Biochemist: The target is a DUF2250 domain-containing protein from Thermoprotei, possibly just one domain of it. Its site is a hydrophobic helical surface edged with charged residues and flanked by the chain's two ends. The binder is a 65-residue minibinder.

Target: MNFNYFRDLLKTLKNKEITSEDEKKVVLYFIKNISVGEILALRELEILGVKNPTRTIRSLILKGVLEKGEGCYNLAKDIREELFRLKHRGVIRI

Starting binder: GISEDEAITNKTRVFFNLFSKKAKEKGISDEDEFEVFEFFLRMALDDVDEEEAERKLREKLRKIQ

A model of the two together, with the target as the first chain:
């Protein structure tokens, strides 16, 4: 396992200043799913107990955690690339 | 106190050491690996201190048998 790739991911996430319970739920949802269609994402986040998914996603976009795509939401590029380094370099087999 | 960089490094060391030990002893499935990873990321987001993170991670890994 590459210690530095893991530390870089944690540092990146810490720097985004993810604070609320709902924000934490949404971040973990997108770390698992990476890119999700807008309608499906909003529905699934409500099921997970996120009270205001649209507002929470907007907040995370402003913080550089998520990105709005065409009809979808994506994990931000910097987080996505760091996560893929962990997966593809054999650190964590996700 | 310690800096944020040191705190992140110490938590990373806790995860790396405990996870590597579990993987060497018994192996770990890809599904369980992601579950433990997600569990640890949540603790990091919650700013759980190093000692509590270690205790919780040890318990989590014990249950993966």
């Amino acid at each position: 396992m590459n210690f530095n790739y893991f530390r870089d991911l944690l540092k990146t996430l810490k720097n985004k200043e993810i604070t609320s319970e709902d924000e934490k739920k949404v971040v973990l949802y997108f770390i698992k799913n990476i890119s999700v269609g807008e309608i499906l994402a909003l529905r699934e986040l409500e099921i997970l107990g996120v009270k205001n998914p649209t507002r929470t996603i907007r907040s995370l976009i402003l913080k550089g955690v998520l990105e709005k795509g065409e009809g979808c939401y994506n994990l931000a590029k910097d987080i996505r690339e760091e996560l893929f380094r962990l997966k593809h370099r054999g650190v964590i087999r996700i | 106190g310690i800096s944020e960089d040191e705190a992140i490094t110490n938590k990373t060391r806790v995860f790396f050491n405990l996870f590597s030990k579990k993987a060497k002893e018994k192996g770990i499935s890809d599904e369980d690996e992601f579950e433990v990873f997600e569990f640890f990321l949540r603790m990091a987001l919650d700013d759980v201190d190093e000692e509590e993170a270690e205790r919780k991670l040890r318990e989590k890994l014990r249950k993966i048998q």

Structural biologist: All structures and outcomes here are computational predictions, and none has been measured. Mutated residues are always the binder's, and the residues they contact are the target's.

Biochemist: What happens with valine in place of Phe15, which touches Met1, Phe6 and Ile92?

Structural biologist: It ranks far lower than the start. Valine holds no steady contact, and binder Ile8 loses its contacts too. The ring's reach probably helps seat the first helix.

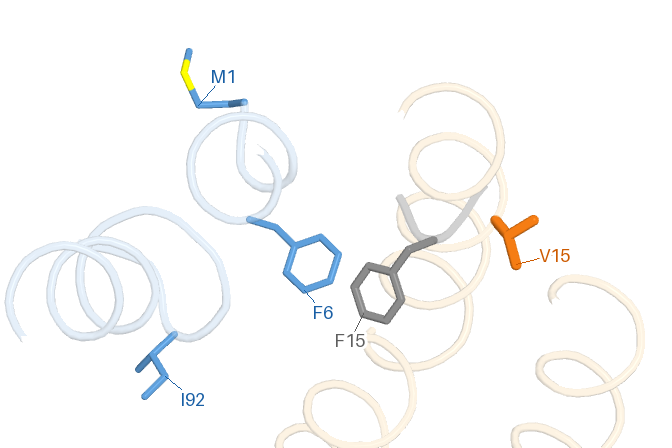
Valine in place of Phe15 near Met1, Phe6 and Ile92, with the old side chain gray, the new orange and target residues blue. Dashes in these pictures mark polar contacts in a single prediction; only those that persist from model to model count as bonds in the text.

Biochemist: And phenylalanine in place of Ala44, which only grazes Leu10?

Structural biologist: That ranks higher and becomes the incumbent. The ring lies against Leu10 and Lys14, apparently filling space that alanine leaves empty.

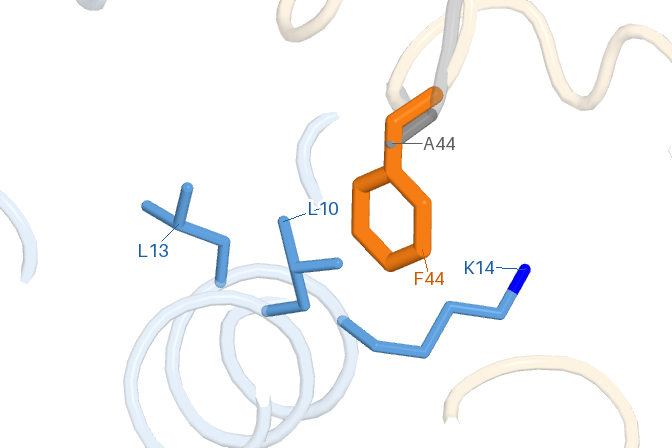
Phenylalanine in place of Ala44, beside target Leu10, Leu13 and Lys14.

Biochemist: Next is asparagine in place of Phe40, which rests on Phe6 and Leu10.

Structural biologist: The design ranks lower. Asparagine keeps neither contact, and a small polar amide likely suits this greasy patch poorly.

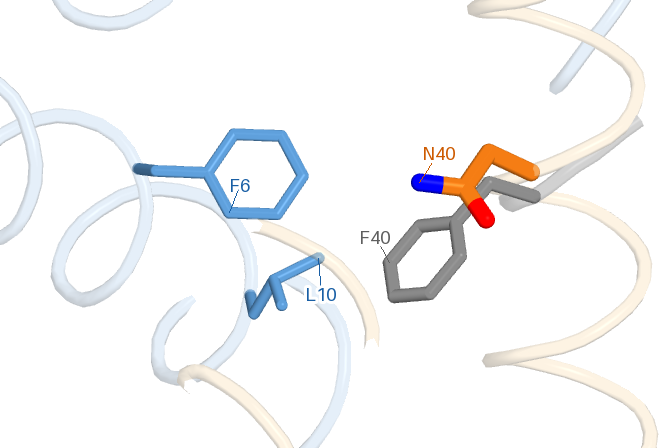
Asparagine in place of Phe40, with target Phe6 and Leu10.

Biochemist: What about tryptophan in place of Glu33? The glutamate touches Ile92 and binds Arg93 through a salt bridge and a backbone hydrogen bond.

Structural biologist: It ranks level, so the incumbent stays. Tryptophan meets Met1, Val91 and Ile92, perhaps trading polar bonds for comparable nonpolar contact.

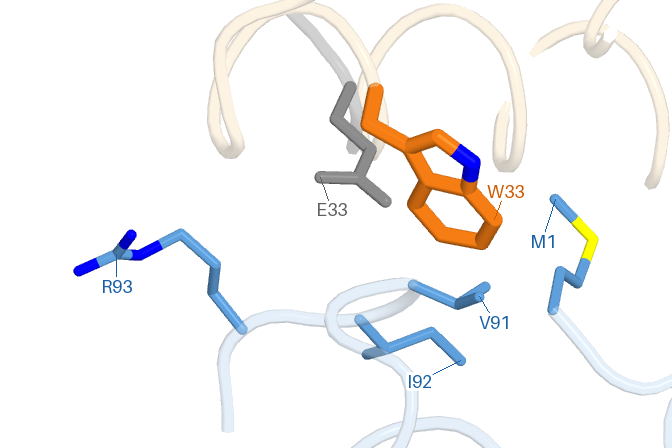
Tryptophan in place of Glu33, among target Met1, Val91, Ile92 and Arg93.

Biochemist: And leucine in place of Glu38, which leans on Leu28?

Structural biologist: The ranking is about the same, and it isn't kept. Leucine shifts to Ile31 and Lys32, seemingly an even exchange.

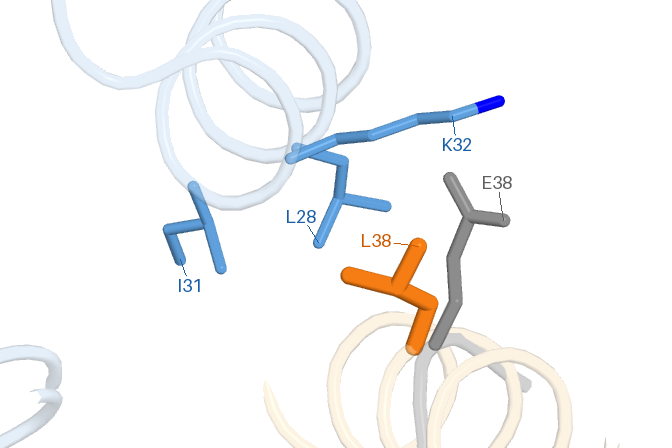
Leucine in place of Glu38, near target Leu28, Ile31 and Lys32.

Biochemist: Now isoleucine in place of Thr9, serine in place of Phe16 and tryptophan in place of Phe19. Thr9 touches Phe3 and Arg7, Phe16 touches Phe3, Phe6 and Val91, and Phe19 has no steady partner.

Structural biologist: Together they rank lower. Isoleucine just brushes Arg7, serine keeps only Phe3, and tryptophan skims Val91. Thinner coverage of Phe3 may matter, but no single mutation can be blamed.

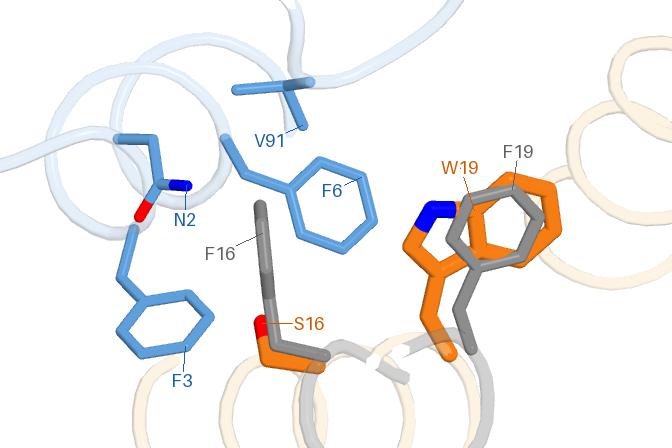
Serine in place of Phe16 and tryptophan in place of Phe19, with target Asn2, Phe3, Phe6 and Val91.

Biochemist: What of aspartate in place of Thr9, that neighbor of Phe3 and Arg7?

Structural biologist: It ties with the incumbent, which stands. A salt bridge to Arg7 forms, possibly offset by lost contact with Phe3.

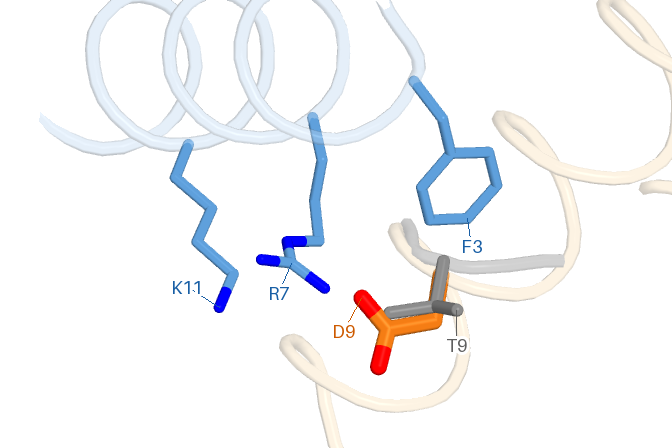
Aspartate in place of Thr9, near target Phe3, Arg7 and Lys11.

Biochemist: Take asparagine in place of Asp30, lysine in place of Glu33 and leucine in place of Arg42. Both acids pair with Arg93, while Arg42 pairs with Glu21 and touches Lys24 and Leu28.

Structural biologist: The rank hardly moves, and the set is dropped. Asparagine has no steady contact, lysine grazes Ile92, and leucine retains Leu28. Those salt bridges all vanish, suggesting they contribute little overall.

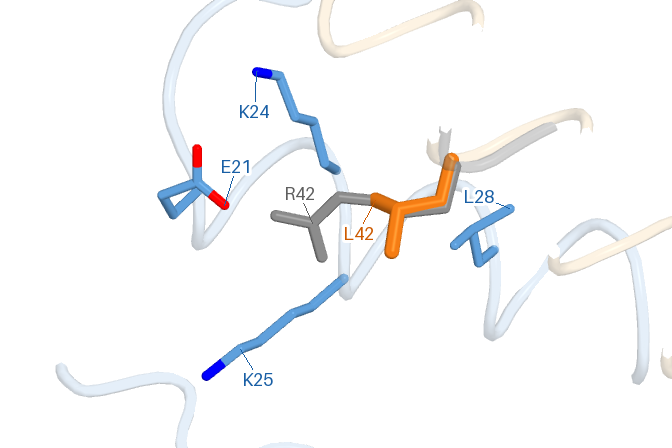
Leucine in place of Arg42, with target Glu21, Lys24, Lys25 and Leu28.

Biochemist: How about valine in place of Phe16, which contacts Phe3, Phe6 and Val91?

Structural biologist: This ranks higher and is carried forward. Valine sits against Met1 and Phe3. A compact nonpolar group may fit better here, though the contacts alone don't explain the gain.

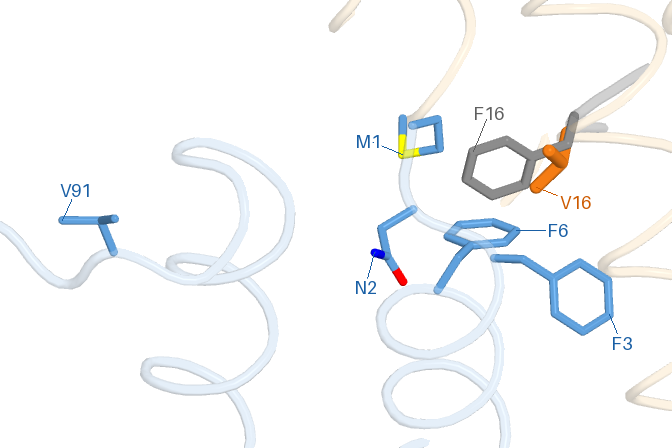
Valine in place of Phe16, among target Met1, Asn2, Phe3, Phe6 and Val91.

Biochemist: And aspartate in place of Glu33, which has no steady contact in this incumbent?

Structural biologist: It ranks lower, despite forming a salt bridge with Arg93. The contacts leave that unexplained.

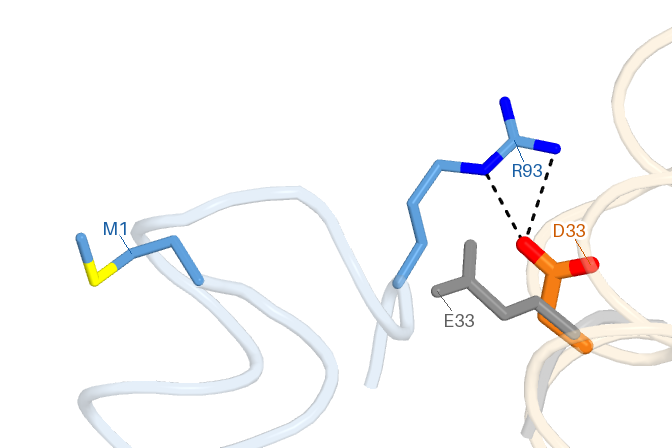
Aspartate in place of Glu33, with target Met1 and Arg93.

Biochemist: Consider serine in place of Arg13, tyrosine in place of Phe37 and valine in place of Phe40. Arg13 brushes Phe3, Phe37 meets Phe6, Leu9 and Leu83, and Phe40 touches Phe6.

Structural biologist: That trial ranks far lower. Each keeps its partners and tyrosine adds Leu86, but binder Thr9 loses Phe3 and binder Leu41 loses Leu28. Burying a hydroxyl or shrinking position 40 could be costly; the trial can't separate them.

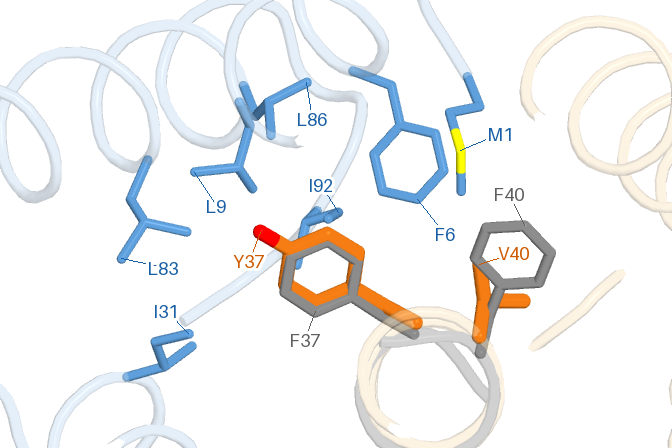
Tyrosine in place of Phe37 and valine in place of Phe40, with target Met1, Phe6, Leu9, Ile31, Leu83, Leu86 and Ile92.

Biochemist: Then aspartate in place of Phe34, glutamine in place of Glu38 and methionine in place of Leu45? Phe34 touches Ile31 and Lys32, Glu38 touches Leu28, and Leu45 meets Ile18, Lys24 and Leu28.

Structural biologist: The ranking is essentially unchanged, as is the incumbent. Aspartate only skims Lys32, glutamine hydrogen-bonds to Leu28's backbone, and methionine adds Val27. Gains and losses may cancel.

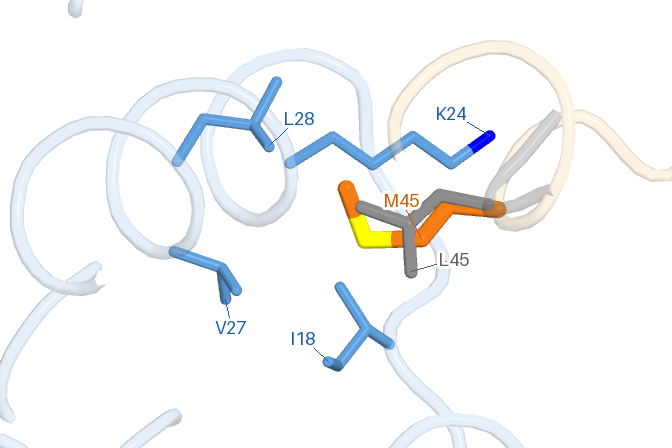
Methionine in place of Leu45, beside target Ile18, Lys24, Val27 and Leu28.

Biochemist: What about arginine in place of Ala23, proline in place of Asp30 and methionine in place of Phe37? The first two currently lack steady contacts, and Phe37 touches Phe6, Leu9 and Leu83.

Structural biologist: The combination ranks higher and takes over as incumbent. Arginine hydrogen-bonds to the backbone of Gly90 and Val91, proline rests on Arg93, and methionine meets Phe6, Ile92 and Ile94. Binder Phe15 and Phe19 also gain Ile92. A better hold on the target's C-terminal tail is the likely reason, though the credit can't be divided.

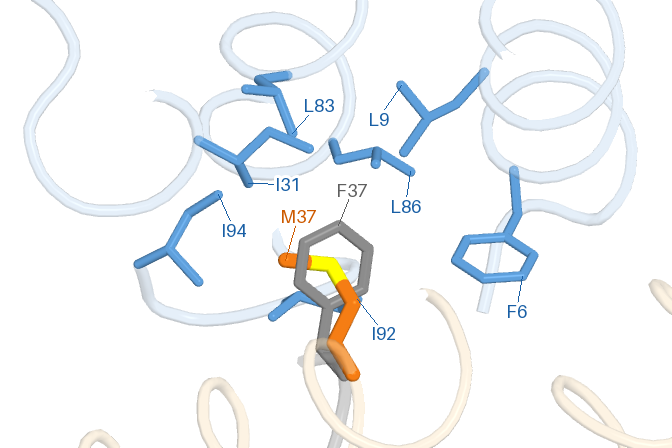
Methionine in place of Phe37, among target Phe6, Leu9, Ile31, Leu83, Leu86, Ile92 and Ile94.

Biochemist: And alanine in place of Thr12, which lies against Phe3, Phe6 and Arg7?

Structural biologist: It ranks alongside the incumbent and isn't adopted. Alanine keeps all three partners, so the hydroxyl seems dispensable.

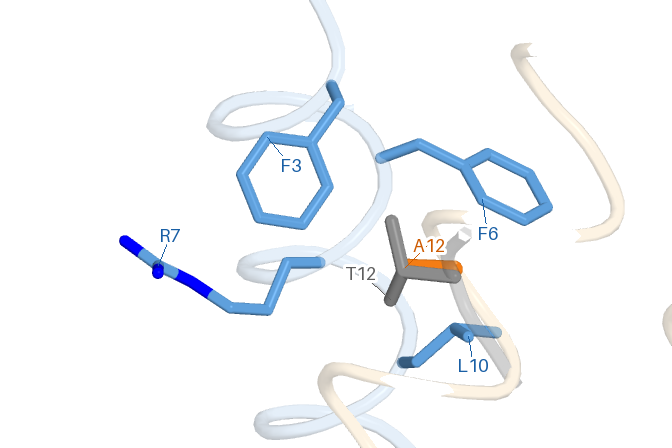
Alanine in place of Thr12, with target Phe3, Phe6, Arg7 and Leu10.

Biochemist: What does aspartate in place of Glu33 do now that the glutamate has a salt bridge and backbone hydrogen bond to Arg93?

Structural biologist: It ranks lower again, though both bonds survive. Binder Arg23 ends up near Arg93, and binder Arg42 near Lys24. Repulsion might contribute, but wouldn't explain the earlier aspartate result.

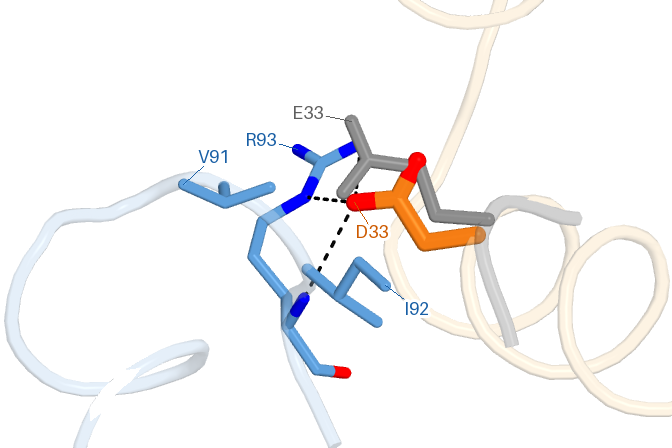
Aspartate in place of Glu33, near target Val91, Ile92 and Arg93.

Biochemist: Take glutamate in place of Asp5, alanine in place of Ser20 and methionine in place of Phe34. Asp5 grazes Lys11, Ser20 grazes Met1, and Phe34 touches Ile31, Lys32 and Ile94.

Structural biologist: They make no real difference in rank and aren't kept. Glutamate pairs with Lys11, alanine has no steady contact, and methionine retains only Lys32. The new salt bridge may offset reduced contact with the tail.

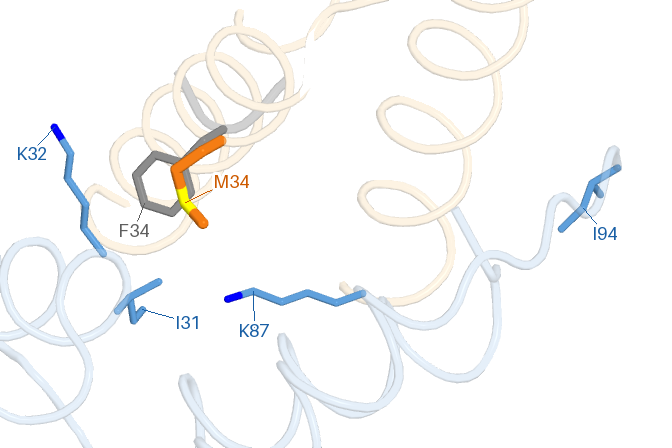
Methionine in place of Phe34, with target Ile31, Lys32, Lys87 and Ile94.

Biochemist: Which design is best overall?

Structural biologist: The one carrying Val16, Arg23, Pro30, Met37 and Phe44. It ranks far higher than the start, with a confidently predicted interface.

Final binder: GISEDEAITNKTRVFVNLFSKKRKEKGISPEDEFEVMEFFLRMFLDDVDEEEAERKLREKLRKIQ

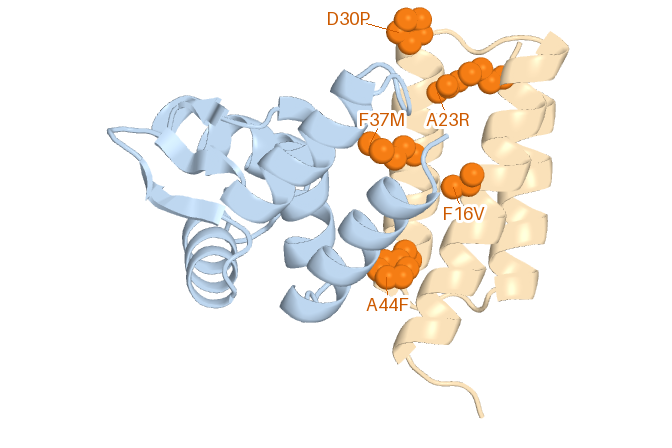
The whole final complex, with the target pale blue, the binder pale orange and side chains differing from the start as orange spheres.

Biochemist: So what does this target want?

Structural biologist: The predictions favor nonpolar coverage of target Phe3, Phe6, Leu10 and Ile92. On the binder, that means phenylalanine at 15, 40 and 44, compact valine at 16, and a small residue at 12. Binder Leu41 and Leu45 cover the patch around target Leu28, though the former is never varied. Arg23, Pro30 and Met37 are favored as a set for holding the target's tail.

Extra salt bridges at the rim bring no clear predicted benefit. Avoid shrinking binder Phe15, putting a small polar residue at 40, using aspartate at 33, or combining tyrosine at 37 with valine at 40 and serine at 13.